# Designing a nanobody against an archaeal glutaredoxin

The target is a glutaredoxin, a small redox protein, from the TACK group of archaea. The site combines a helix (I28 to Q35), strands carrying F11 and the stretch from E79 to C87, and a loop near the N-terminus (E5 to P8).

Target sequence: MTEEEEKPEKFILFTTPGCPHCATMKEIFKEEIEQGIIEVVDASEGKGAELADKLGIKAVPELFAVIKGELRKCEVKQEGDNIAVYCDLKKDRKEG

Starting nanobody: EVQLVESGGGLVQAGGSLRLSCVASGIIVSGRTLAWYRQPPGNERDWVATIAVKMATYADSVKGRFTVSRDNAKNTLYLQMNSLEPEDTATYYCWDDDNLIWGQGTLVTVSS

Folding the sequences together gives this model.
Amino acid sequence: MTEEEEKPEKFILFTTPGCPHCATMKEIFKEEIEQGIIEVVDASEGKGAELADKLGIKAVPELFAVIKGELRKCEVKQEGDNIAVYCDLKKDRKEG
Amino acid sequence: EVQLVESGGGLVQAGGSLRLSCVASGIIVSGRTLAWYRQPPGNERDWVATIAVKMATYADSVKGRFTVSRDNAKNTLYLQMNSLEPEDTATYYCWDDDNLIWGQGTLVTVSS
């Protein structure tokens, strides 16, 4: 037992007030937000702005996966009735 | 009596495709967080893909090649596997994240 691929624990959607594309994204993921699968964070103020700056976020909306406390950027693609979310989920293989 | 039953495994040549099915009974697939894992011979089980509501997420090793989906009318979870490689050889398991229940597995062997 050395290393396991880690599935995301939850997702964070960075937004700002008055952002039309952010409103569209919230509508697309309405159910996931309501169920707590996606947490919405305001990137324009407070702790959300500090986090967005540390992550190098230049534009919103942006989606990140949470894996063992780390944030990994994700991209979305429509896939039939589902939305495929491709995240930078490289295995944590530090030793080898 | 909750059961997950995988099927669709078999022998396929590299570059080929397979679709796995996981038929559920005793639970309703719709809206549930379900996943596929695989266990290569002599190794631990590895996460492959998860579907939660509409969101489908994938391990790096399979993204772009595998697609997870569900058919609520048939109470079935699917895994479409394309561009198969010998490294995809494993027993594939369906997993119910809410009830912590495994299926019995279906063997996929990819020959070169």
């Amino acid at each position: 037992m050395t290393e396991e691929e880690e599935k995301p624990e939850k997702f964070i959607l960075f937004t700002t007030p008055g952002c039309p594309h952010c409103a569209t994204m919230k509508e697309i993921f309405k159910e996931e937000i309501e169920q707590g699968i996606i947490e919405v964070v305001d990137a324009s103020e407070g702790k959300g702005a500090e986090l967005a700056d540390k992550l190098g976020i230049k534009a919103v909306p942006e989606l990140f996966a949470v894996i063992k406390g780390e944030l990994r950027k994700c991209e979305v693609k429509q896939e039939g009735d589902n939305i495929a979310v491709y995240c930078d989920l490289k295995k944590d293989r530090k030793e080898g | 009596e909750v059961q997950l039953v995988e099927s669709g495994g078999g022998l396929v040549q590299a570059g080929g495709s397979l679709r796995l099915s996981c038929v559920a009974s005793g639970i309703i697939v719709s809206g549930r967080t379900l996943a596929w894992y695989r266990q290569p011979p002599g190794n631990e089980r590895d996460w492959v893909a998860t579907i939660a509501v509409k969101m489908a997420t994938y391990a790096d090793s399979v993204k772009g090649r595998f697609t997870v989906s569900r058919d609520n009318a048939k109470n079935t979870l699917y895994l479409q596997m394309n561009s198969l490689e010998p490294e995809d050889t494993a027993t594939y398991y369906c997993w119910d994240d809410d009830n912590l229940i495994w299926g019995q597995g279906t063997l996929v062997t990819v020959s070169s």

The binder is a 112-residue nanobody, numbered sequentially along its chain and not by an antibody scheme. All structures and effects described here come from computer prediction, not from measurement.

## 1. Position 56

Replacing A with T at binder position 56, in CDR2, improves predicted binding. The alanine's backbone hydrogen-bonds to the backbone of target I83 and V85, as neighbouring strands do in a sheet. Threonine keeps this pairing and adds packing against target N82. Its branched side chain suits an extended strand, which may also help. This design becomes the running best.

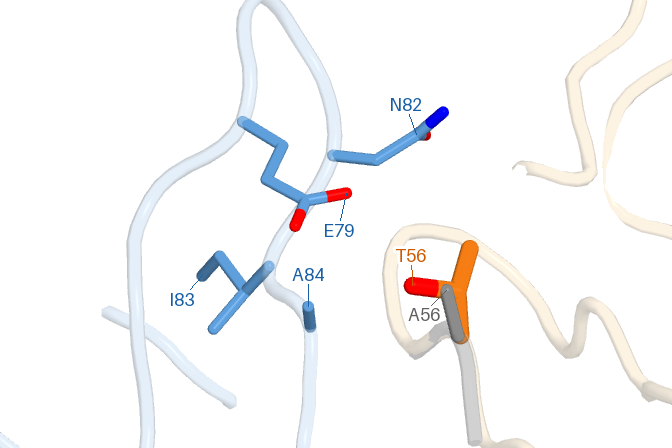
A to T at position 56 near target E79, N82, I83 and A84, with the old side chain gray, the new one orange and target residues blue. Throughout, dashed lines are the polar contacts of just the one model drawn; the text follows the consensus of the predictions, so the two can differ.

## 2. Position 58

With Y to I at position 58, also in CDR2, predicted binding is reduced. Both side chains rest against target Y86, but isoleucine is shorter and lacks the ring and hydroxyl. Elsewhere, binder K54 loses its salt bridge with target E32, and binder D60 its hydrogen bond to the backbone of target K90. The replacement is dropped.

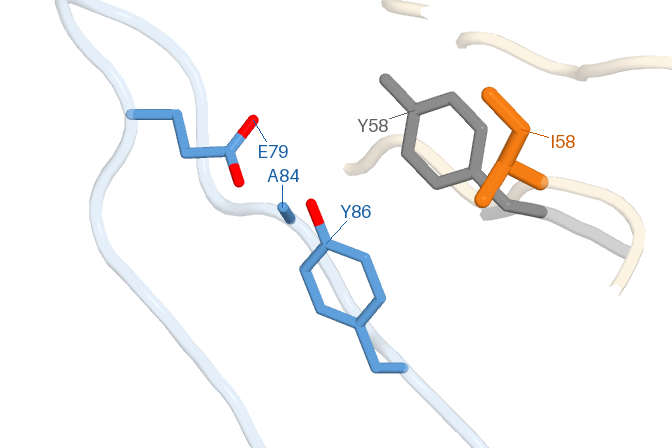
Y to I at position 58, with target E79, A84 and Y86.

## 3. Position 58

Y to M at position 58 reduces predicted binding. Methionine still lies against target Y86, so the contacts do not explain the loss. Together with round 2, this suggests that hydrophobic contact alone is not enough to stand in for the tyrosine. The running best keeps Y58.

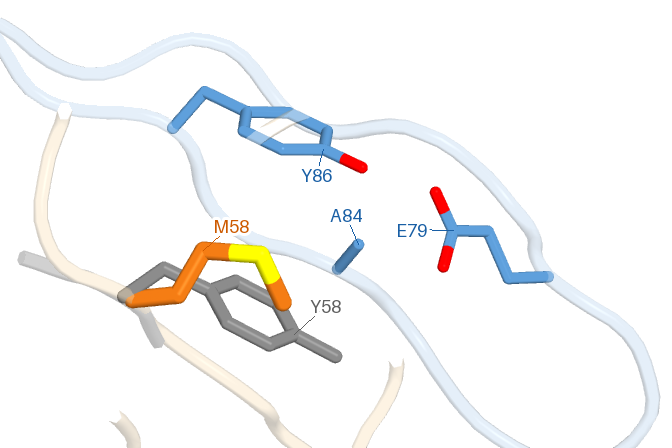
Y to M at position 58, beside target E79, A84 and Y86.

## 4. Positions 31, 58, 59 and 97

This round combines G to Y at position 31, Y to D at 58, A to T at 59 and D to T at 97. Predicted binding is greatly reduced, and the nanobody can no longer be placed reliably.

In the running best, binder G31 grazes target Q35, Y58 meets target Y86, A59 meets target E5, and D97 in CDR3 forms a salt bridge with target K7. Removing that charge pair could hurt, as could putting an acid near target E79, but the effects cannot be separated. All four are discarded.

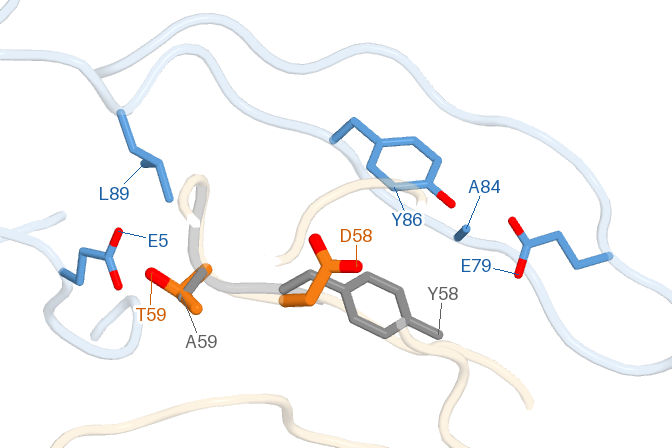
Y to D at position 58 and A to T at 59, laid onto the earlier design's pose near target E5, E79, Y86 and L89.

## 5. Position 55

Predicted binding is sharply reduced by M to Y at position 55, in CDR2, and no dependable complex emerges. The methionine nestles among target F11, F29, E32, I38 and V85, a mostly hydrophobic pocket between helix and strands. A flexible chain can adapt to this space, whereas a rigid ring with a polar tip probably cannot. M55 stays.

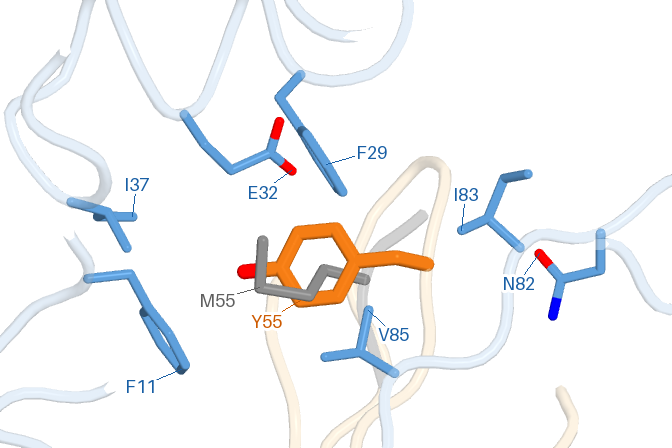
M to Y at position 55, among target F11, F29, E32, I83 and V85.

## 6. Position 58

Y to R at position 58 leaves predicted binding improved. Arginine preserves the packing on target Y86 and adds a hydrogen bond to the backbone of target V85. Its long stem and polar end plausibly supply a combination that isoleucine and methionine lack.

Binder T56 also gains a hydrogen bond to target E79, the backbone of binder G31 bonds to target Q35, and binder W47 reaches target E5. Binder D60 loses its bond to target K90. R58 joins the running best.

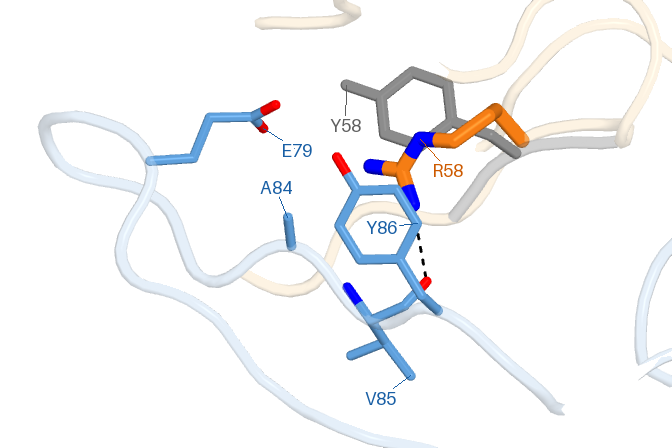
Y to R at position 58, with target E79, A84, V85 and Y86.

## 7. Position 50

After T to W at position 50, in CDR2, predicted binding is much reduced, with the binder's placement left uncertain. The small threonine sits against target K7. Tryptophan likely needs more room than the target's N-terminal loop allows, so T50 is retained.

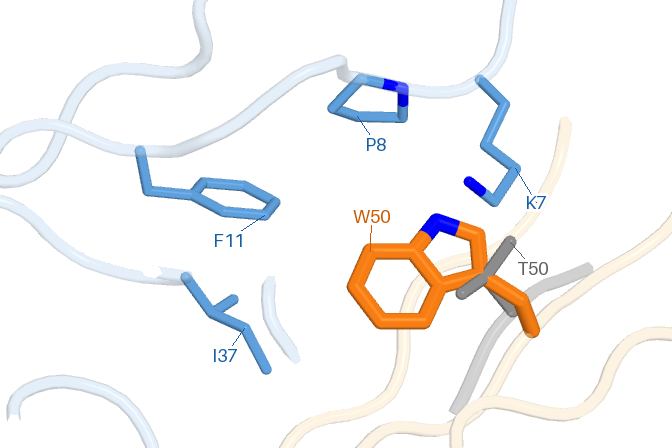
T to W at position 50, near target K7, P8, F11 and I37.

## 8. Positions 31, 51, 57 and 58

Together, G to L at position 31, I to V at 51, T to P at 57 and R to T at 58 reduce predicted binding. Position 31 gives up its bond to target Q35, and 51 its faint contact with target N82. Proline at 57 still touches target F11 but no longer V85. Threonine at 58 stays on target Y86 and bonds to V85 backbone to backbone.

Binder T56 loses its bond to target E79, while binder V53 gains a backbone bond to target E32 and binder K63 a salt bridge with target E75. Proline often disturbs strands, but no single cause is isolated. The set is dropped.

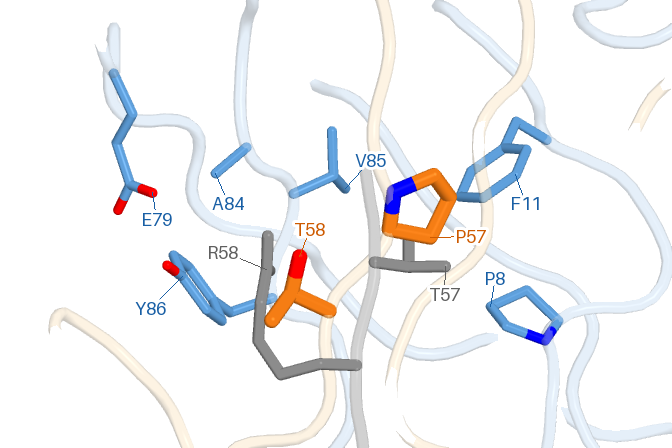
R to T at position 58 and T to P at 57, with target P8, F11, E79, V85 and Y86.

## 9. Positions 30 and 57

Predicted binding is improved by S to E at position 30 together with T to Y at 57. Position 30, in CDR1, makes no lasting contact in either form. At 57, threonine touches target F11 and V85, whereas tyrosine spans P8 and F11. Aromatic rings pack well against proline and phenylalanine, making Y57 the likelier contributor, though it is not tried alone.

The gain comes despite binder W47 leaving target E5 and binder D97 losing its salt bridge with target K7. Both replacements are carried forward.

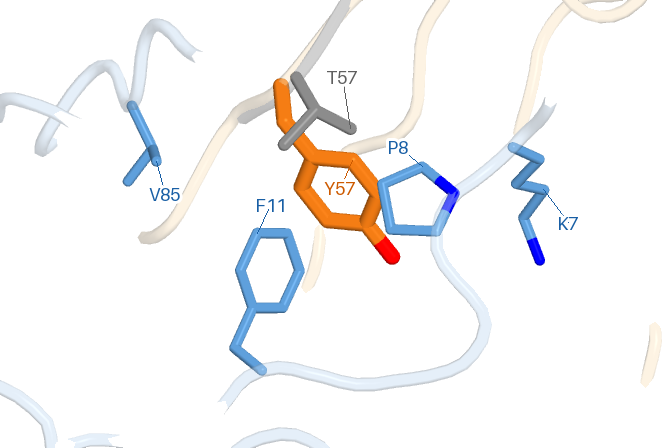
T to Y at position 57, with target K7, P8, F11 and V85.

## 10. Positions 31 and 58

G to S at position 31 and R to H at 58 leave predicted binding essentially unchanged. Serine hydrogen-bonds to target E31, in place of the glycine's bond to target Q35. Histidine holds neither of the arginine's contacts with target V85 and Y86.

Binder K54 regains its salt bridge with target E32 and the backbone of binder D60 bonds to target E6, while binder M55 loses a backbone bond to target E32. These shifts may offset each other, so the arginine's contacts appear dispensable in this combination. The running best stands.

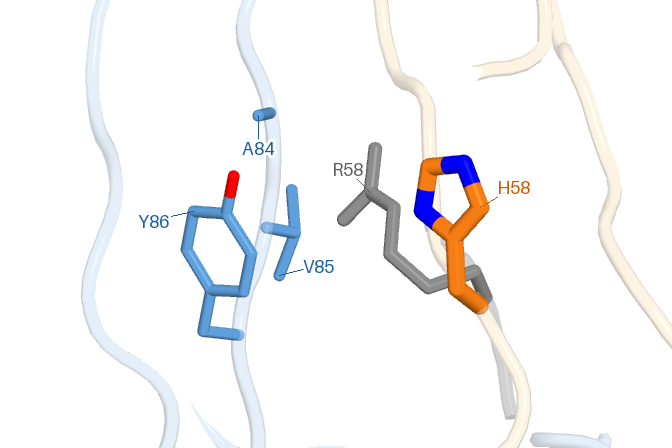
R to H at position 58, near target A84, V85 and Y86.

## 11. Position 53

For V to F at position 53, in CDR2, predicted binding is about the same. Valine lies on target E31 and E32. The larger ring extends along the helix to target Q35 and I37, and the salt bridge between binder D97 and target K7 returns. Broader contact brings no clear gain here, and V53 remains.

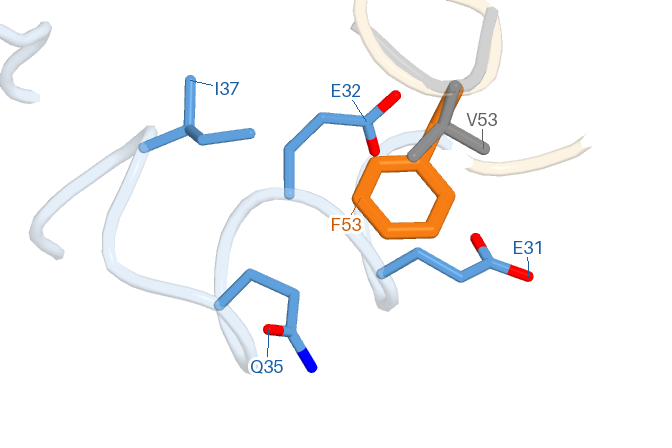
V to F at position 53, against target E31, E32, Q35 and I37.

## 12. Position 98

D to N at position 98, in CDR3, leaves predicted binding unchanged. Neither residue touches the target consistently, so removing this charge seems to matter little. The replacement is not kept.

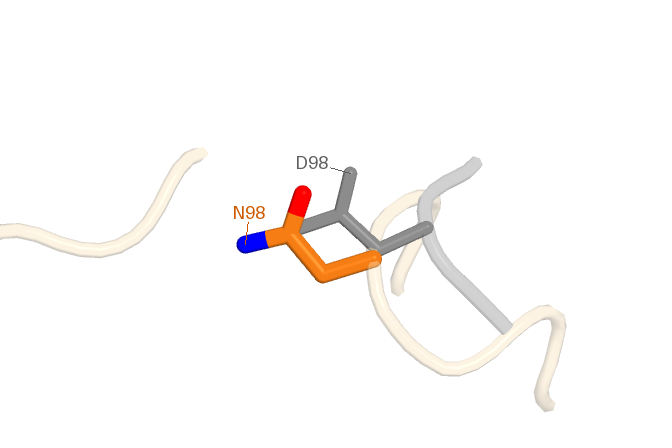
D to N at position 98, with no target residue close enough to be drawn.

## 13. Positions 52 and 53

With A to K at position 52 and V to R at 53, predicted binding is heavily reduced and no trustworthy arrangement is found. The alanine only brushes target E32 and I37, and the valine rests on target E31 and E32. Positive charges might seem to suit this acidic helix, but long side chains may not fit, particularly in the space of an alanine. Either could be responsible, and both are rejected.

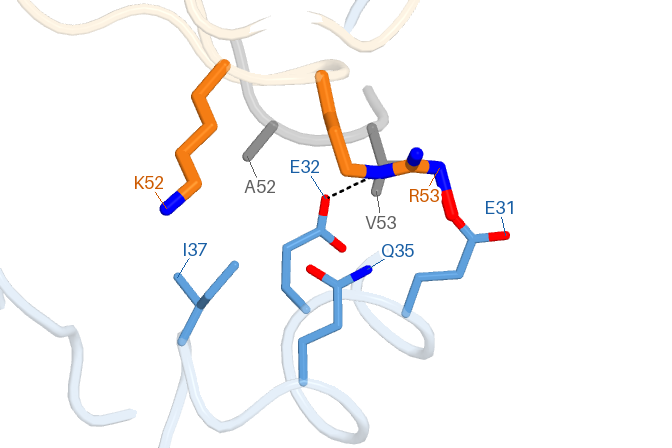
V to R at position 53 and A to K at 52, near target E31, E32, Q35 and I37.

## 14. Positions 50, 51, 54 and 58

The replacements are T to G at position 50, I to Y at 51, K to Y at 54 and R to S at 58. Predicted binding is far weaker, and the docking becomes unreliable.

Binder T50 and I51 have only marginal contacts, with target K7 and N82 respectively. Binder K54 hydrogen-bonds with target I28, E32 and I83, and R58 engages target V85 and Y86. Adding large rings while trimming other side chains may distort CDR2, though the cause is unresolved. None is kept.

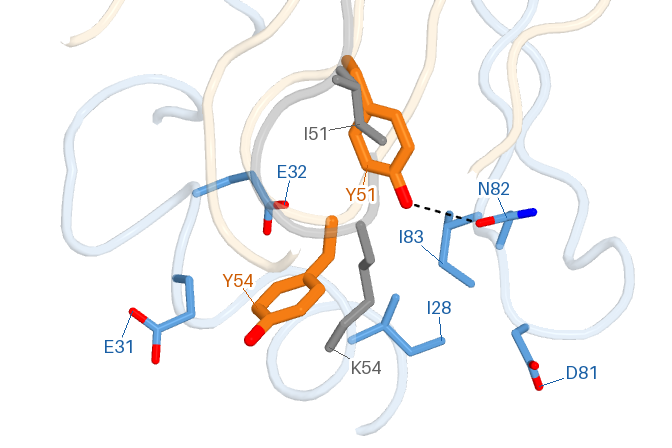
K to Y at position 54 and I to Y at 51, with target I28, E32, N82 and I83.

## 15. Positions 32, 33, 53 and 54

R to T at position 32, T to P at 33, V to F at 53 and K to V at 54 together improve predicted binding. In CDR1, position 32 stays clear of the target, and 33 goes from grazing target Q35 and I37 to grazing only I37.

Binder F53 covers target E31, E32, Q35 and I37 and adds a backbone bond to E32, which binder A52 now packs against. Valine at 54 keeps the backbone bonds to target E32 and I83. It trades the lysine's bond to target I28 and packing on I83 for hydrophobic contact with I28 and F29. Since F53 alone is neutral in round 11, the gain presumably involves the other replacements. All four enter the running best.

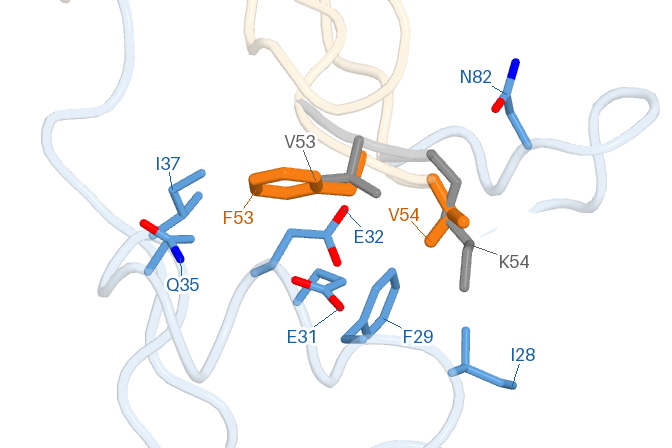
K to V at position 54 and V to F at 53, with target I28, F29, E31, E32, Q35 and I37.

## 16. Positions 28 and 54

Predicted binding is roughly unchanged by I to T at binder position 28 with V to K at 54. Position 28 has no stable contact either way. Lysine retains the backbone bonds to target E32 and I83 but loses the packing on target I28 and F29. Binder A52's packing and F53's backbone bond, both involving target E32, also go. This suggests that valine alone does not explain the previous gain. Neither replacement is adopted.

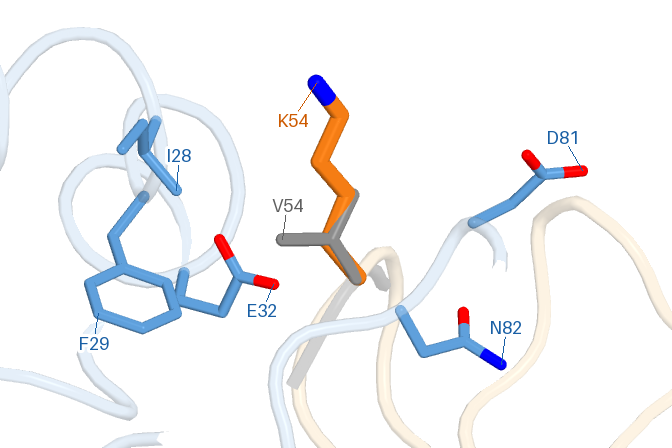
V to K at position 54, near target I28, F29, E32 and N82.

## 17. Positions 31, 53, 56 and 58

With G to E at position 31, F to Y at 53, T to I at 56 and R to Y at 58, predicted binding shows no real change. Position 31 stays out of steady contact, and Y53 reproduces the phenylalanine's contacts. Isoleucine at 56 keeps the strand pairing and the packing on target N82 but cannot hydrogen-bond to target E79.

Binder Y58 remains on target Y86 and hydrogen-bonds to E79, replacing the salt bridge arginine has by now formed there, while the bond to target V85 is lost. Binder V54 gains contact with target N82, and binder D60 leaves target L89. The running best is retained.

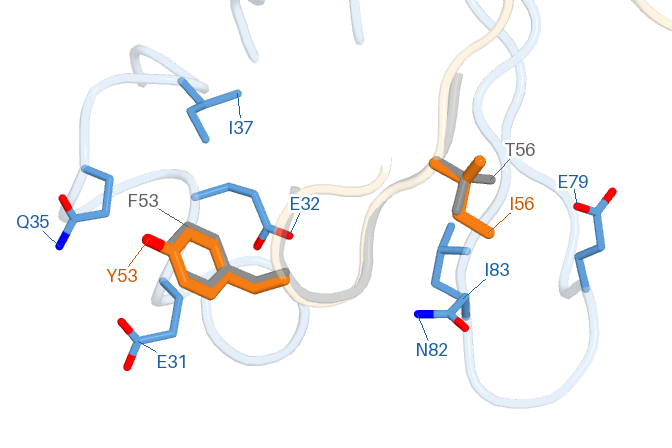
F to Y at position 53 and T to I at 56, with target E31, E32, Q35, E79, N82 and I83.

## What this target wants from a binder

The best design overall comes from round 15. It carries E30, T32, P33, F53, V54, T56, Y57 and R58, and its predicted binding is greatly improved over the start, with a confidently modelled interface.

Final sequence: EVQLVESGGGLVQAGGSLRLSCVASGIIVEGTPLAWYRQPPGNERDWVATIAFVMTYRADSVKGRFTVSRDNAKNTLYLQMNSLEPEDTATYYCWDDDNLIWGQGTLVTVSS

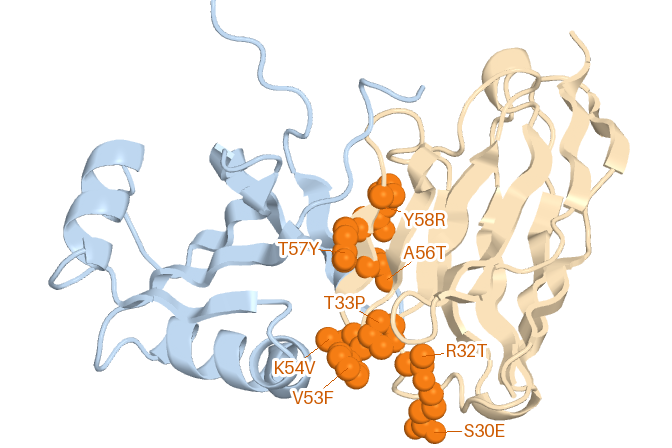
The whole final complex, with the target pale blue, the binder pale orange and side chains that differ from the start as orange spheres.

The predictions favor an interface carried by CDR2. The backbone at binder positions 54 and 56 pairs with the target strand at I83 and V85, while flexible, hydrophobic M55 fills the pocket around target F11 and F29. Framework residues W47, D60, K63 and T67 add support.

On the binder, the favored side chains are a β-branched residue at 56, probably an aromatic at 57 over target P8 and F11, and arginine at 58 beside target E79 and Y86. Tyrosine or histidine at 58 is tolerated alongside other replacements. Position 53 accepts valine or an aromatic, and 54 valine or lysine.

The predictions argue against tryptophan at 50, tyrosine at 55, isoleucine or methionine at 58, and a pair of long basic residues at 52 and 53.